# Shaping a minibinder against a TetR family regulator

The starting design is a 67-residue minibinder that rests its second and third helices against a putative TetR family transcriptional regulator from Pseudomonadota.

Target sequence: MTTTADDAGKRFSPKAIITREKILAAAMDLFYVNGYHATGVDRIIAHAHVSKGNFFHHFSNKAELAIAVLDWYKERAIRELGIRMPHETDTPAVELMNLLRGMARRSANYGGECDIRGCIFGNFALELSVENEEIRRRIQAAFDDFRSLIRGYLDRAVQLGALRNDWDLEVTSTVILSLVEGALLLDKTAQRPRDVLTVLDYIEGMLRDHAAPTA

Starting binder: SKYEEFKGDPAFELLKDVFHGFLKEGLTTEADVAELRRDMKEEAPEVTDEMFDLLAAEFMDYVRRNQ

A model of the two together, with the target as the first chain:
Amino acid sequence: MTTTADDAGKRFSPKAIITREKILAAAMDLFYVNGYHATGVDRIIAHAHVSKGNFFHHFSNKAELAIAVLDWYKERAIRELGIRMPHETDTPAVELMNLLRGMARRSANYGGECDIRGCIFGNFALELSVENEEIRRRIQAAFDDFRSLIRGYLDRAVQLGALRNDWDLEVTSTVILSLVEGALLLDKTAQRPRDVLTVLDYIEGMLRDHAAPTA
Amino acid sequence: SKYEEFKGDPAFELLKDVFHGFLKEGLTTEADVAELRRDMKEEAPEVTDEMFDLLAAEFMDYVRRNQ
């Protein structure tokens, strides 16, 4: 008789959850440092300190794991930033800047203070978008989510009368995402957080330039 | 605070992720947490009792507030 790993009495045991989290963290570390192609499953297993059997209980292959890592990282990043969502704030332009600054700090500091490694979504987009359709779609969905979140703050600010409504917020959301991702790439090359700070100042100035008249 | 002292430590971050997984899977009882403590000693011995006590207390407070 064969049962699935997920049909135990509580669906998952504490050990299963610990094992999954160890695998995800190890894969994230190795993908971030070495890239997807240079990271073998055996290295992930060793780095996570789990058995090969336990690994394959949770993930059938590296691509499935990479997709899980992207979803896991997005959830973790949002939780760690502690930001209020657009509908939860009366100061959405400030909260947008908090989001963008938080993303920049995490990308600059992931893996220790010595190395700037960029955005994992940006890194994977560059490595994998042409050759792996399923991963490409998941990365695209993550970028679409980020764009929508940015747009949500802008819409909220207009709704509250903090920003004027005479500019194209969809275009602006795309420009903001593009500038931040581009700056993180440039800072990865420079190995210092210079261009992202310039871009954040520019974005803040752009929001200020579109402030509605003082109420 | 002890939270700020532990923030960023890989063991502490792993345990935070594990407790988040517990919430997602509905493992919210004192018995579940006691089992986790035993399993963490085997699977991630770098997690100290102090780290565990802090996060378990926060977890149980969250669960109680949201019942």

Binder residues V18, F22, L36 and M40 cover a nonpolar patch formed by target P14, I17 and I18. On either side, helix 2 makes salt bridges with target E75, R76 and R79, and helix 3 with target K15 and K22. Nothing here has been made or tested; all structures and binding effects are predictions. Each step mutates the current lead, initially this design.

## Helix 3 and the rim of the patch

Q: What follows from K24→A in helix 2 and L36→M in helix 3?

A: The pair is predicted to be severely damaging. Alanine loses the salt bridge to target E75, and methionine only grazes P14 and I18, whereas leucine sits against I18. Either loss could be responsible.

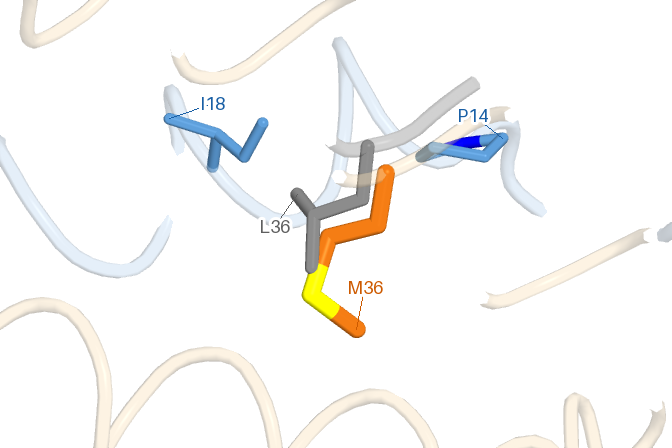
L36→M beside target P14 and I18, with the old side chain gray, the new one orange and target residues blue. Only one of the repeated predictions is pictured each time, with dashes for its possible hydrogen bonds; the description keeps to bonds found in a majority of the models.

Q: How does E42→D in helix 3 fare?

A: It is predicted to be tolerated, and the current lead stays. The shorter acid gives up the salt bridge to target K15, suggesting that this bridge contributes little.

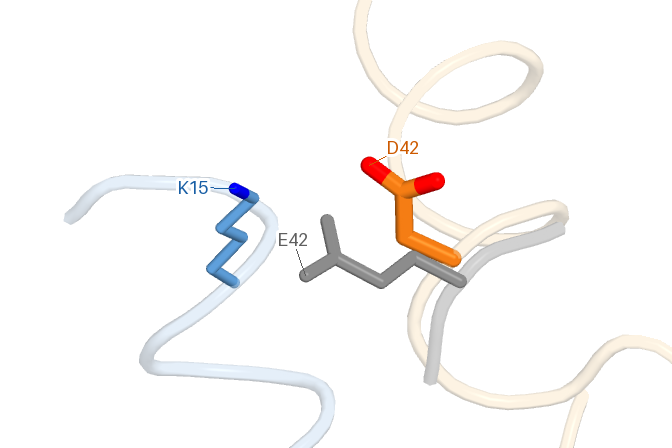
E42→D beside target K15.

Q: What about E25→V in helix 2 with E43→Y in helix 3?

A: The prediction is strongly damaging. Valine loses glutamate's packing against target F12 and I17. Tyrosine lies against target K15 and I18 and retains the backbone hydrogen bond to K22, but the binder's salt bridges to both lysines disappear.

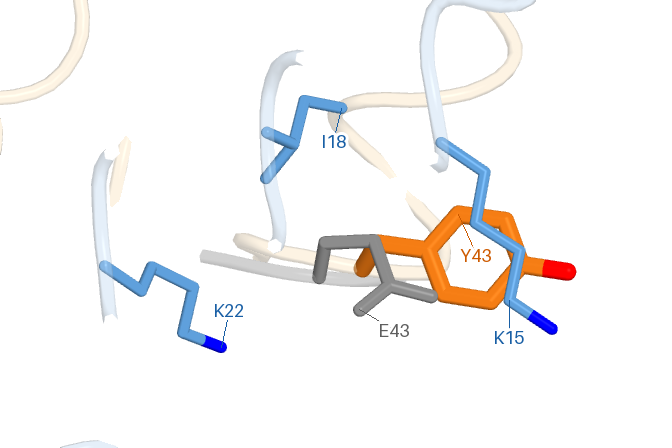
E43→Y among target K15, I18 and K22.

Q: What do L27→S in a loop and D39→G in helix 3 do?

A: Together they are predicted to be damaging. Serine drops light contacts with target F12 and I17, while glycine gives up packing against K15 and may also loosen the helix.

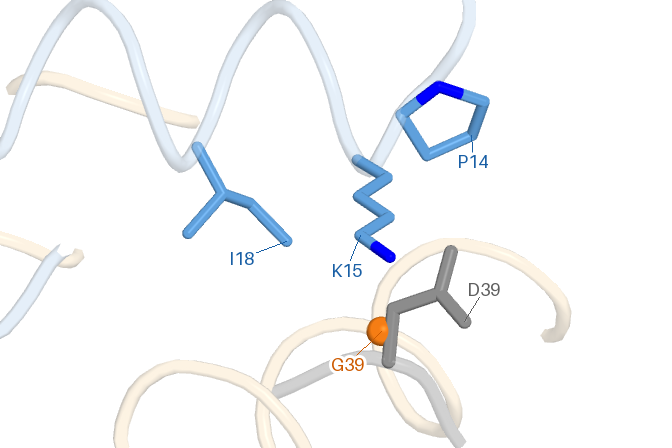
D39→G near target P14, K15 and I18.

Q: What if helix 2 takes L14→F, K24→M and E25→R, and helix 3 takes E42→R?

A: This step is computed to be damaging. Phenylalanine adds contact with target I18, but the salt bridges to E75 and K15 vanish, and binder R25 brings a positive charge close to target R20.

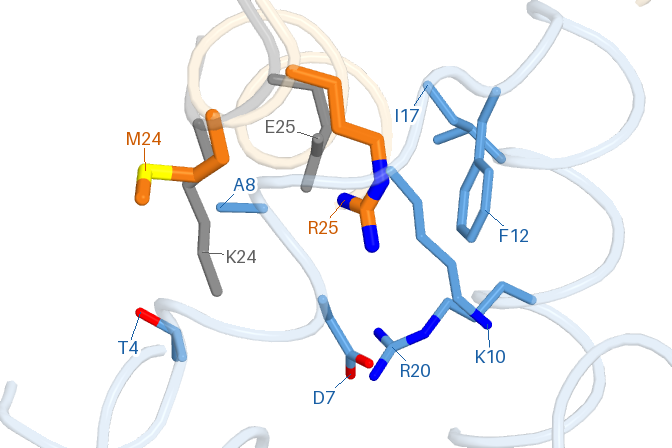
E25→R and K24→M, with target residues including F12, I17 and R20.

Q: How do K24→N, L27→E, L36→Y and M40→S, spanning helix 2 to helix 3, compare?

A: They are predicted to be tolerated, without displacing the current lead. The binder adopts a different pose: these positions leave target E75 and I18, and tyrosine meets G53, N54 and H57, hydrogen bonding to the histidine. This says little about their fit at the original site.

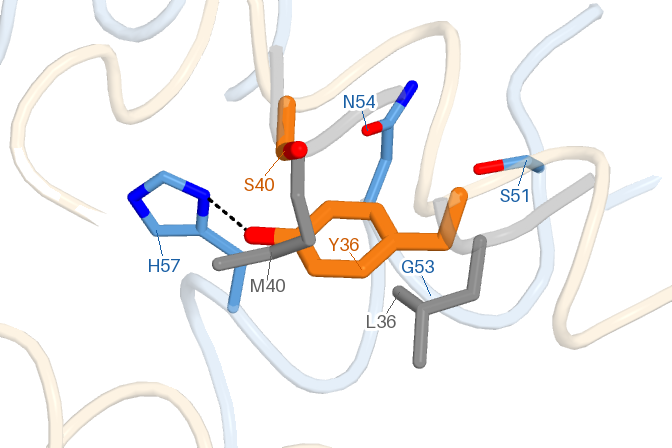
L36→Y and M40→S near target G53, N54 and H57, with the old binder laid onto the new pose.

Q: What does L36→I in helix 3 do alone?

A: It is predicted to be highly damaging. Leucine nestles against target I18, which isoleucine hardly reaches. The two are equally large and similarly nonpolar, so shape probably matters: isoleucine branches closer to the backbone.

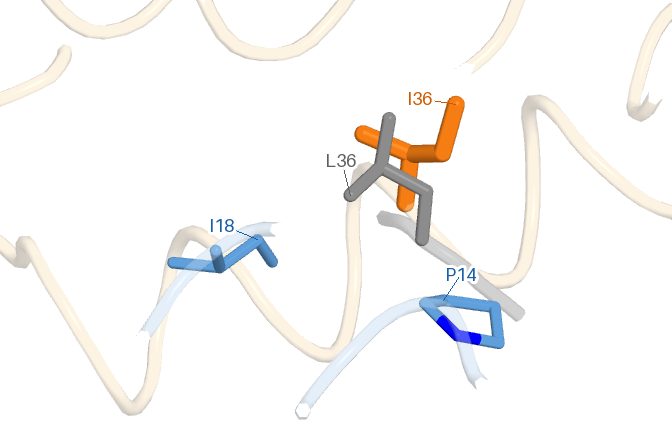
L36→I beside target P14 and I18.

## Helix 2 and its neighbors

Q: What comes of E13→Y in helix 2 with M40→I in helix 3?

A: The pair is predicted to be advantageous, and both enter the current lead. Tyrosine only brushes target R76 and E80, but removes a negative charge near E80. Isoleucine preserves packing against target I18. Less repulsion or a better fit could explain the gain.

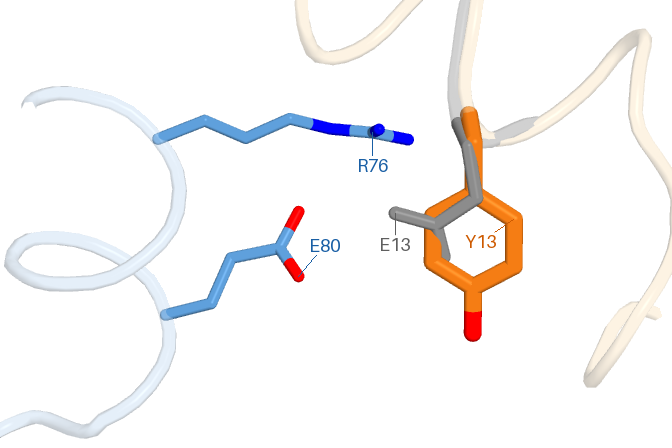
E13→Y near target R76 and E80.

Q: How does this lead respond to K24→A in helix 2 and L36→Q in helix 3?

A: The predicted effect is severely damaging. No reliable pose emerges, so the new contacts are unknown. Removing the partner of target E75 and offering a polar amide to I18 are both plausible causes.

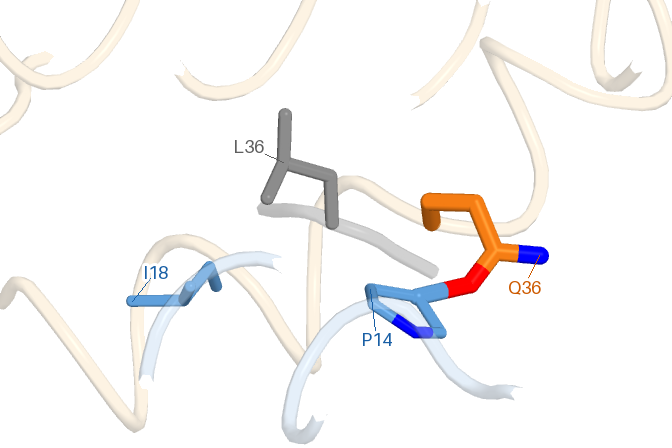
L36→Q with target P14 and I18.

Q: What about L27→Q in the loop and E35→F in helix 3?

A: They are expected to be strongly damaging. Glutamine trades packing against target I17 for a hydrogen bond to the F12 backbone, and phenylalanine has less contact with P14 than glutamate does. The new bond apparently cannot compensate.

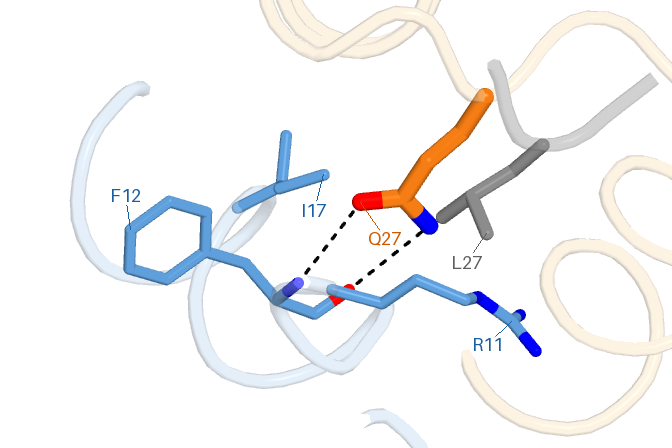
L27→Q near target R11, F12 and I17.

Q: What happens with D17→Q in helix 2 and G26→E in the loop?

A: The combination is predicted to be very damaging. Glutamine contacts target W72 and hydrogen bonds to E80, but forfeits aspartate's salt bridges to R76 and R79. Binder position 26 has no lasting target contact either way, though replacing glycine could strain the loop.

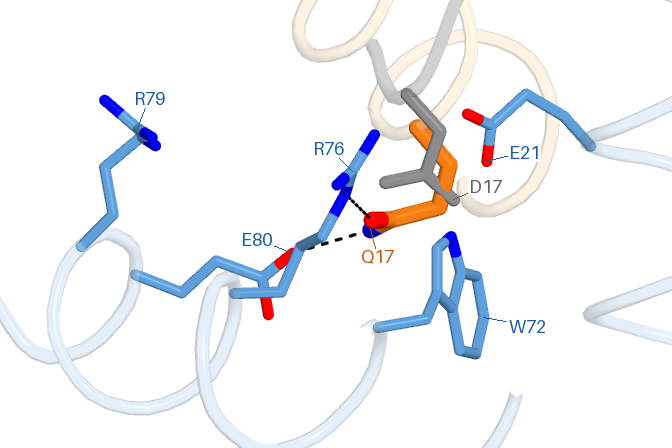
D17→Q among target E21, W72, R76, R79 and E80.

Q: How does G21→V in helix 2 fare?

A: It is predicted to be advantageous and joins the current lead. Glycine scarcely meets target I17, while valine presses against both I17 and E21, probably filling a gap. Binder V18 also gains contact with target I17 as binder E25 loses it, and binder D32 pairs with target R11.

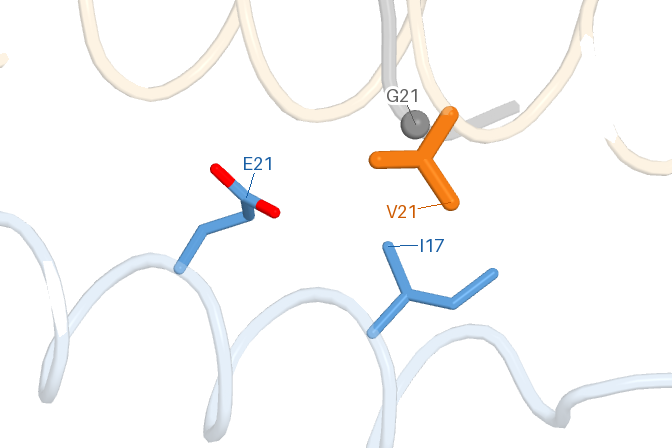
G21→V beside target I17 and E21.

## Across both contact helices

Q: What results from Y13→E and F22→M in helix 2, plus E35→R and E43→I in helix 3?

A: The set is computed to be advantageous, and all four carry forward. The restored glutamate bridges to target R76, despite nearby E80. Methionine and arginine keep contact with target P14, while isoleucine retains the contacts with K15, I18 and K22. A nonpolar side chain may suit I18 better, but binder positions 32 and 35 lose salt bridges to target R11, and the contacts do not clearly explain the gain.

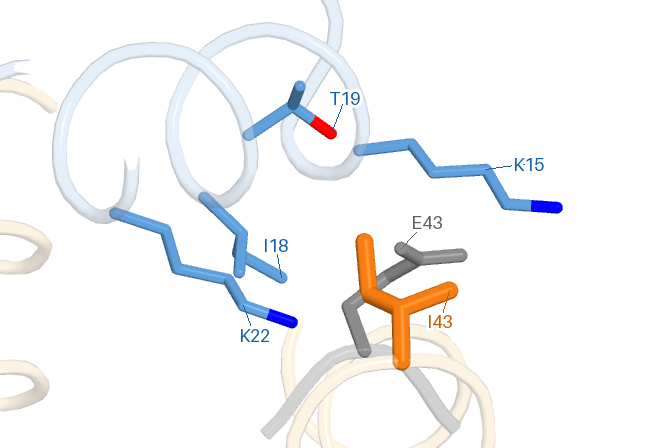
E43→I among target K15, I18, T19 and K22.

Q: What if each helix takes a phenylalanine, through E13→F and L36→F?

A: This is predicted to be damaging. Binder F36 adds target I17 to its contacts, but binder F13 cannot form the salt bridge to R76, and binder D39 loses a hydrogen bond to the target K15 backbone. The polar losses may outweigh the added packing.

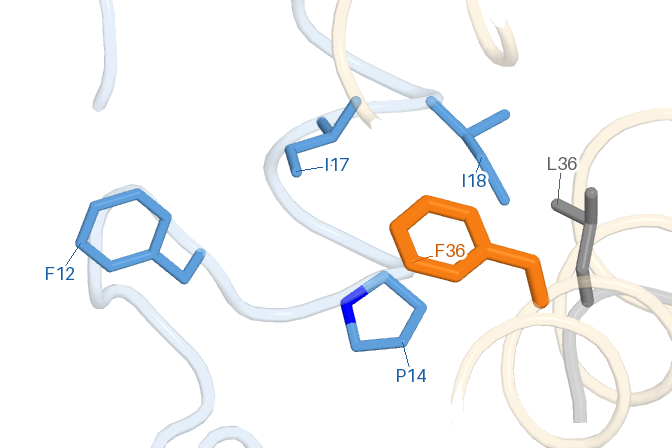
L36→F near target F12, P14, I17 and I18.

Q: How do H20→W in helix 2 and I40→V in helix 3 compare?

A: They are predicted to be tolerated, leaving the current lead unchanged. Tryptophan loses histidine's hydrogen bonds to target E75 and R79 but still leans on R79, and valine still meets I18. Those bonds appear dispensable in this combination.

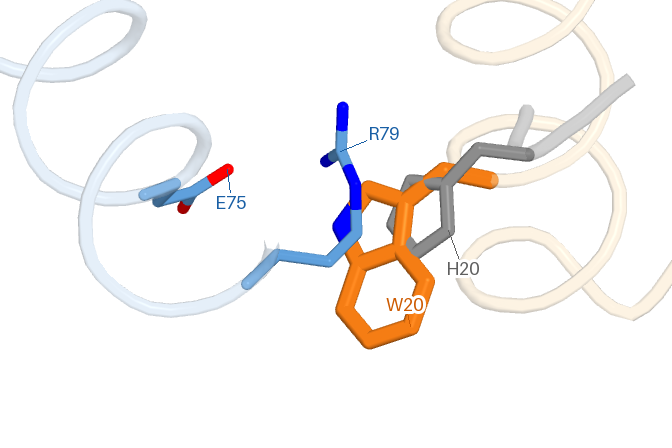
H20→W beside target E75 and R79.

Q: What follows from D17→H in helix 2, R35→L and I43→W in helix 3, and A44→L just beyond?

A: The prediction is heavily damaging. Histidine hydrogen bonds to target E21, W72 and R79, but the salt bridges to R76 and R79 are gone. Tryptophan spreads onto target E21 and K22 while binder L14 loses both, which may reflect crowding.

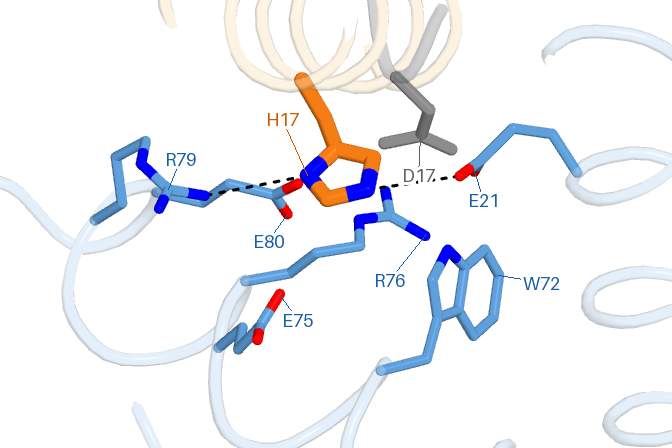
D17→H among target residues including E21, W72, R76 and R79.

Q: What about V18→A in helix 2, L27→Q in the loop, and D39→L and I40→L in helix 3?

A: These are predicted to be severely damaging, and no dependable pose is found. Alanine shrinks a side chain that touches target I17, I18 and E21, and leucine lacks aspartate's ability to hydrogen bond to the K15 backbone. The individual effects cannot be separated.

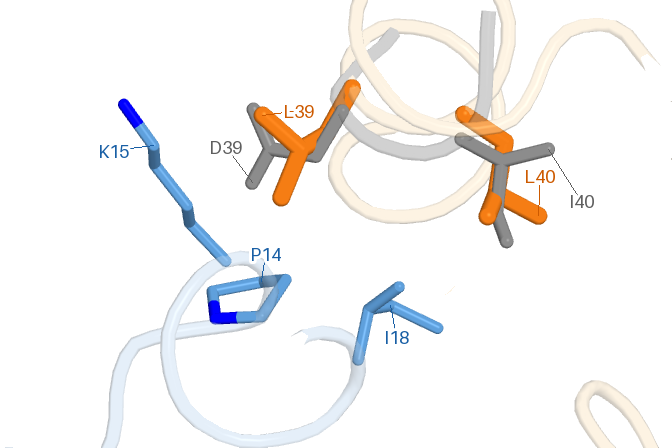
D39→L and I40→L with target P14, K15 and I18.

## The whole interface

The best design carries G21→V, F22→M, E35→R, M40→I and E43→I, with position 13 back at glutamate. Relative to the start, the combination is predicted to be strongly advantageous, and its interface is modelled with confidence.

Best binder: SKYEEFKGDPAFELLKDVFHVMLKEGLTTEADVARLRRDIKEIAPEVTDEMFDLLAAEFMDYVRRNQ

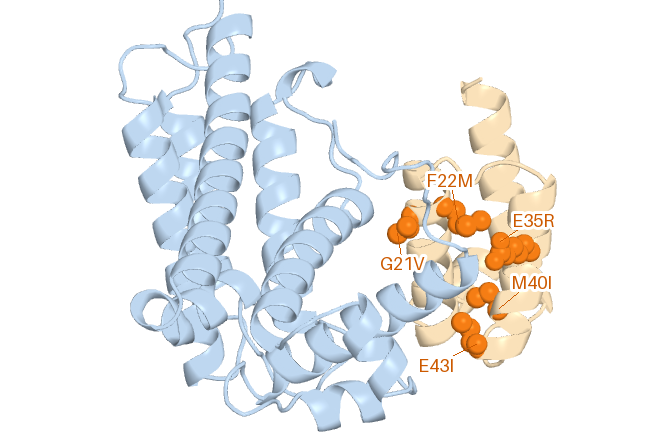
The final complex, with the target pale blue, the binder pale orange and side chains that differ from the start as orange spheres.

The predictions favor closely fitted nonpolar side chains over target P14, I17 and I18, supplied by binder V18, V21, M22, L36, I40 and I43. The clearest evidence comes from single mutations: valine over glycine at 21, and leucine over isoleucine at 36.

Around this patch, they favor binder acids at 13 and 17 facing target R76 and R79, lysine at 24 facing E75, and aspartate at 39 beside K15, although these preferences rest on combined mutations. Binder positions 20, 40 and 42 allow some variation. The changes to avoid are those that thin the central packing or trade the salt bridges of helix 2 for extra bulk or neutral hydrogen bonds.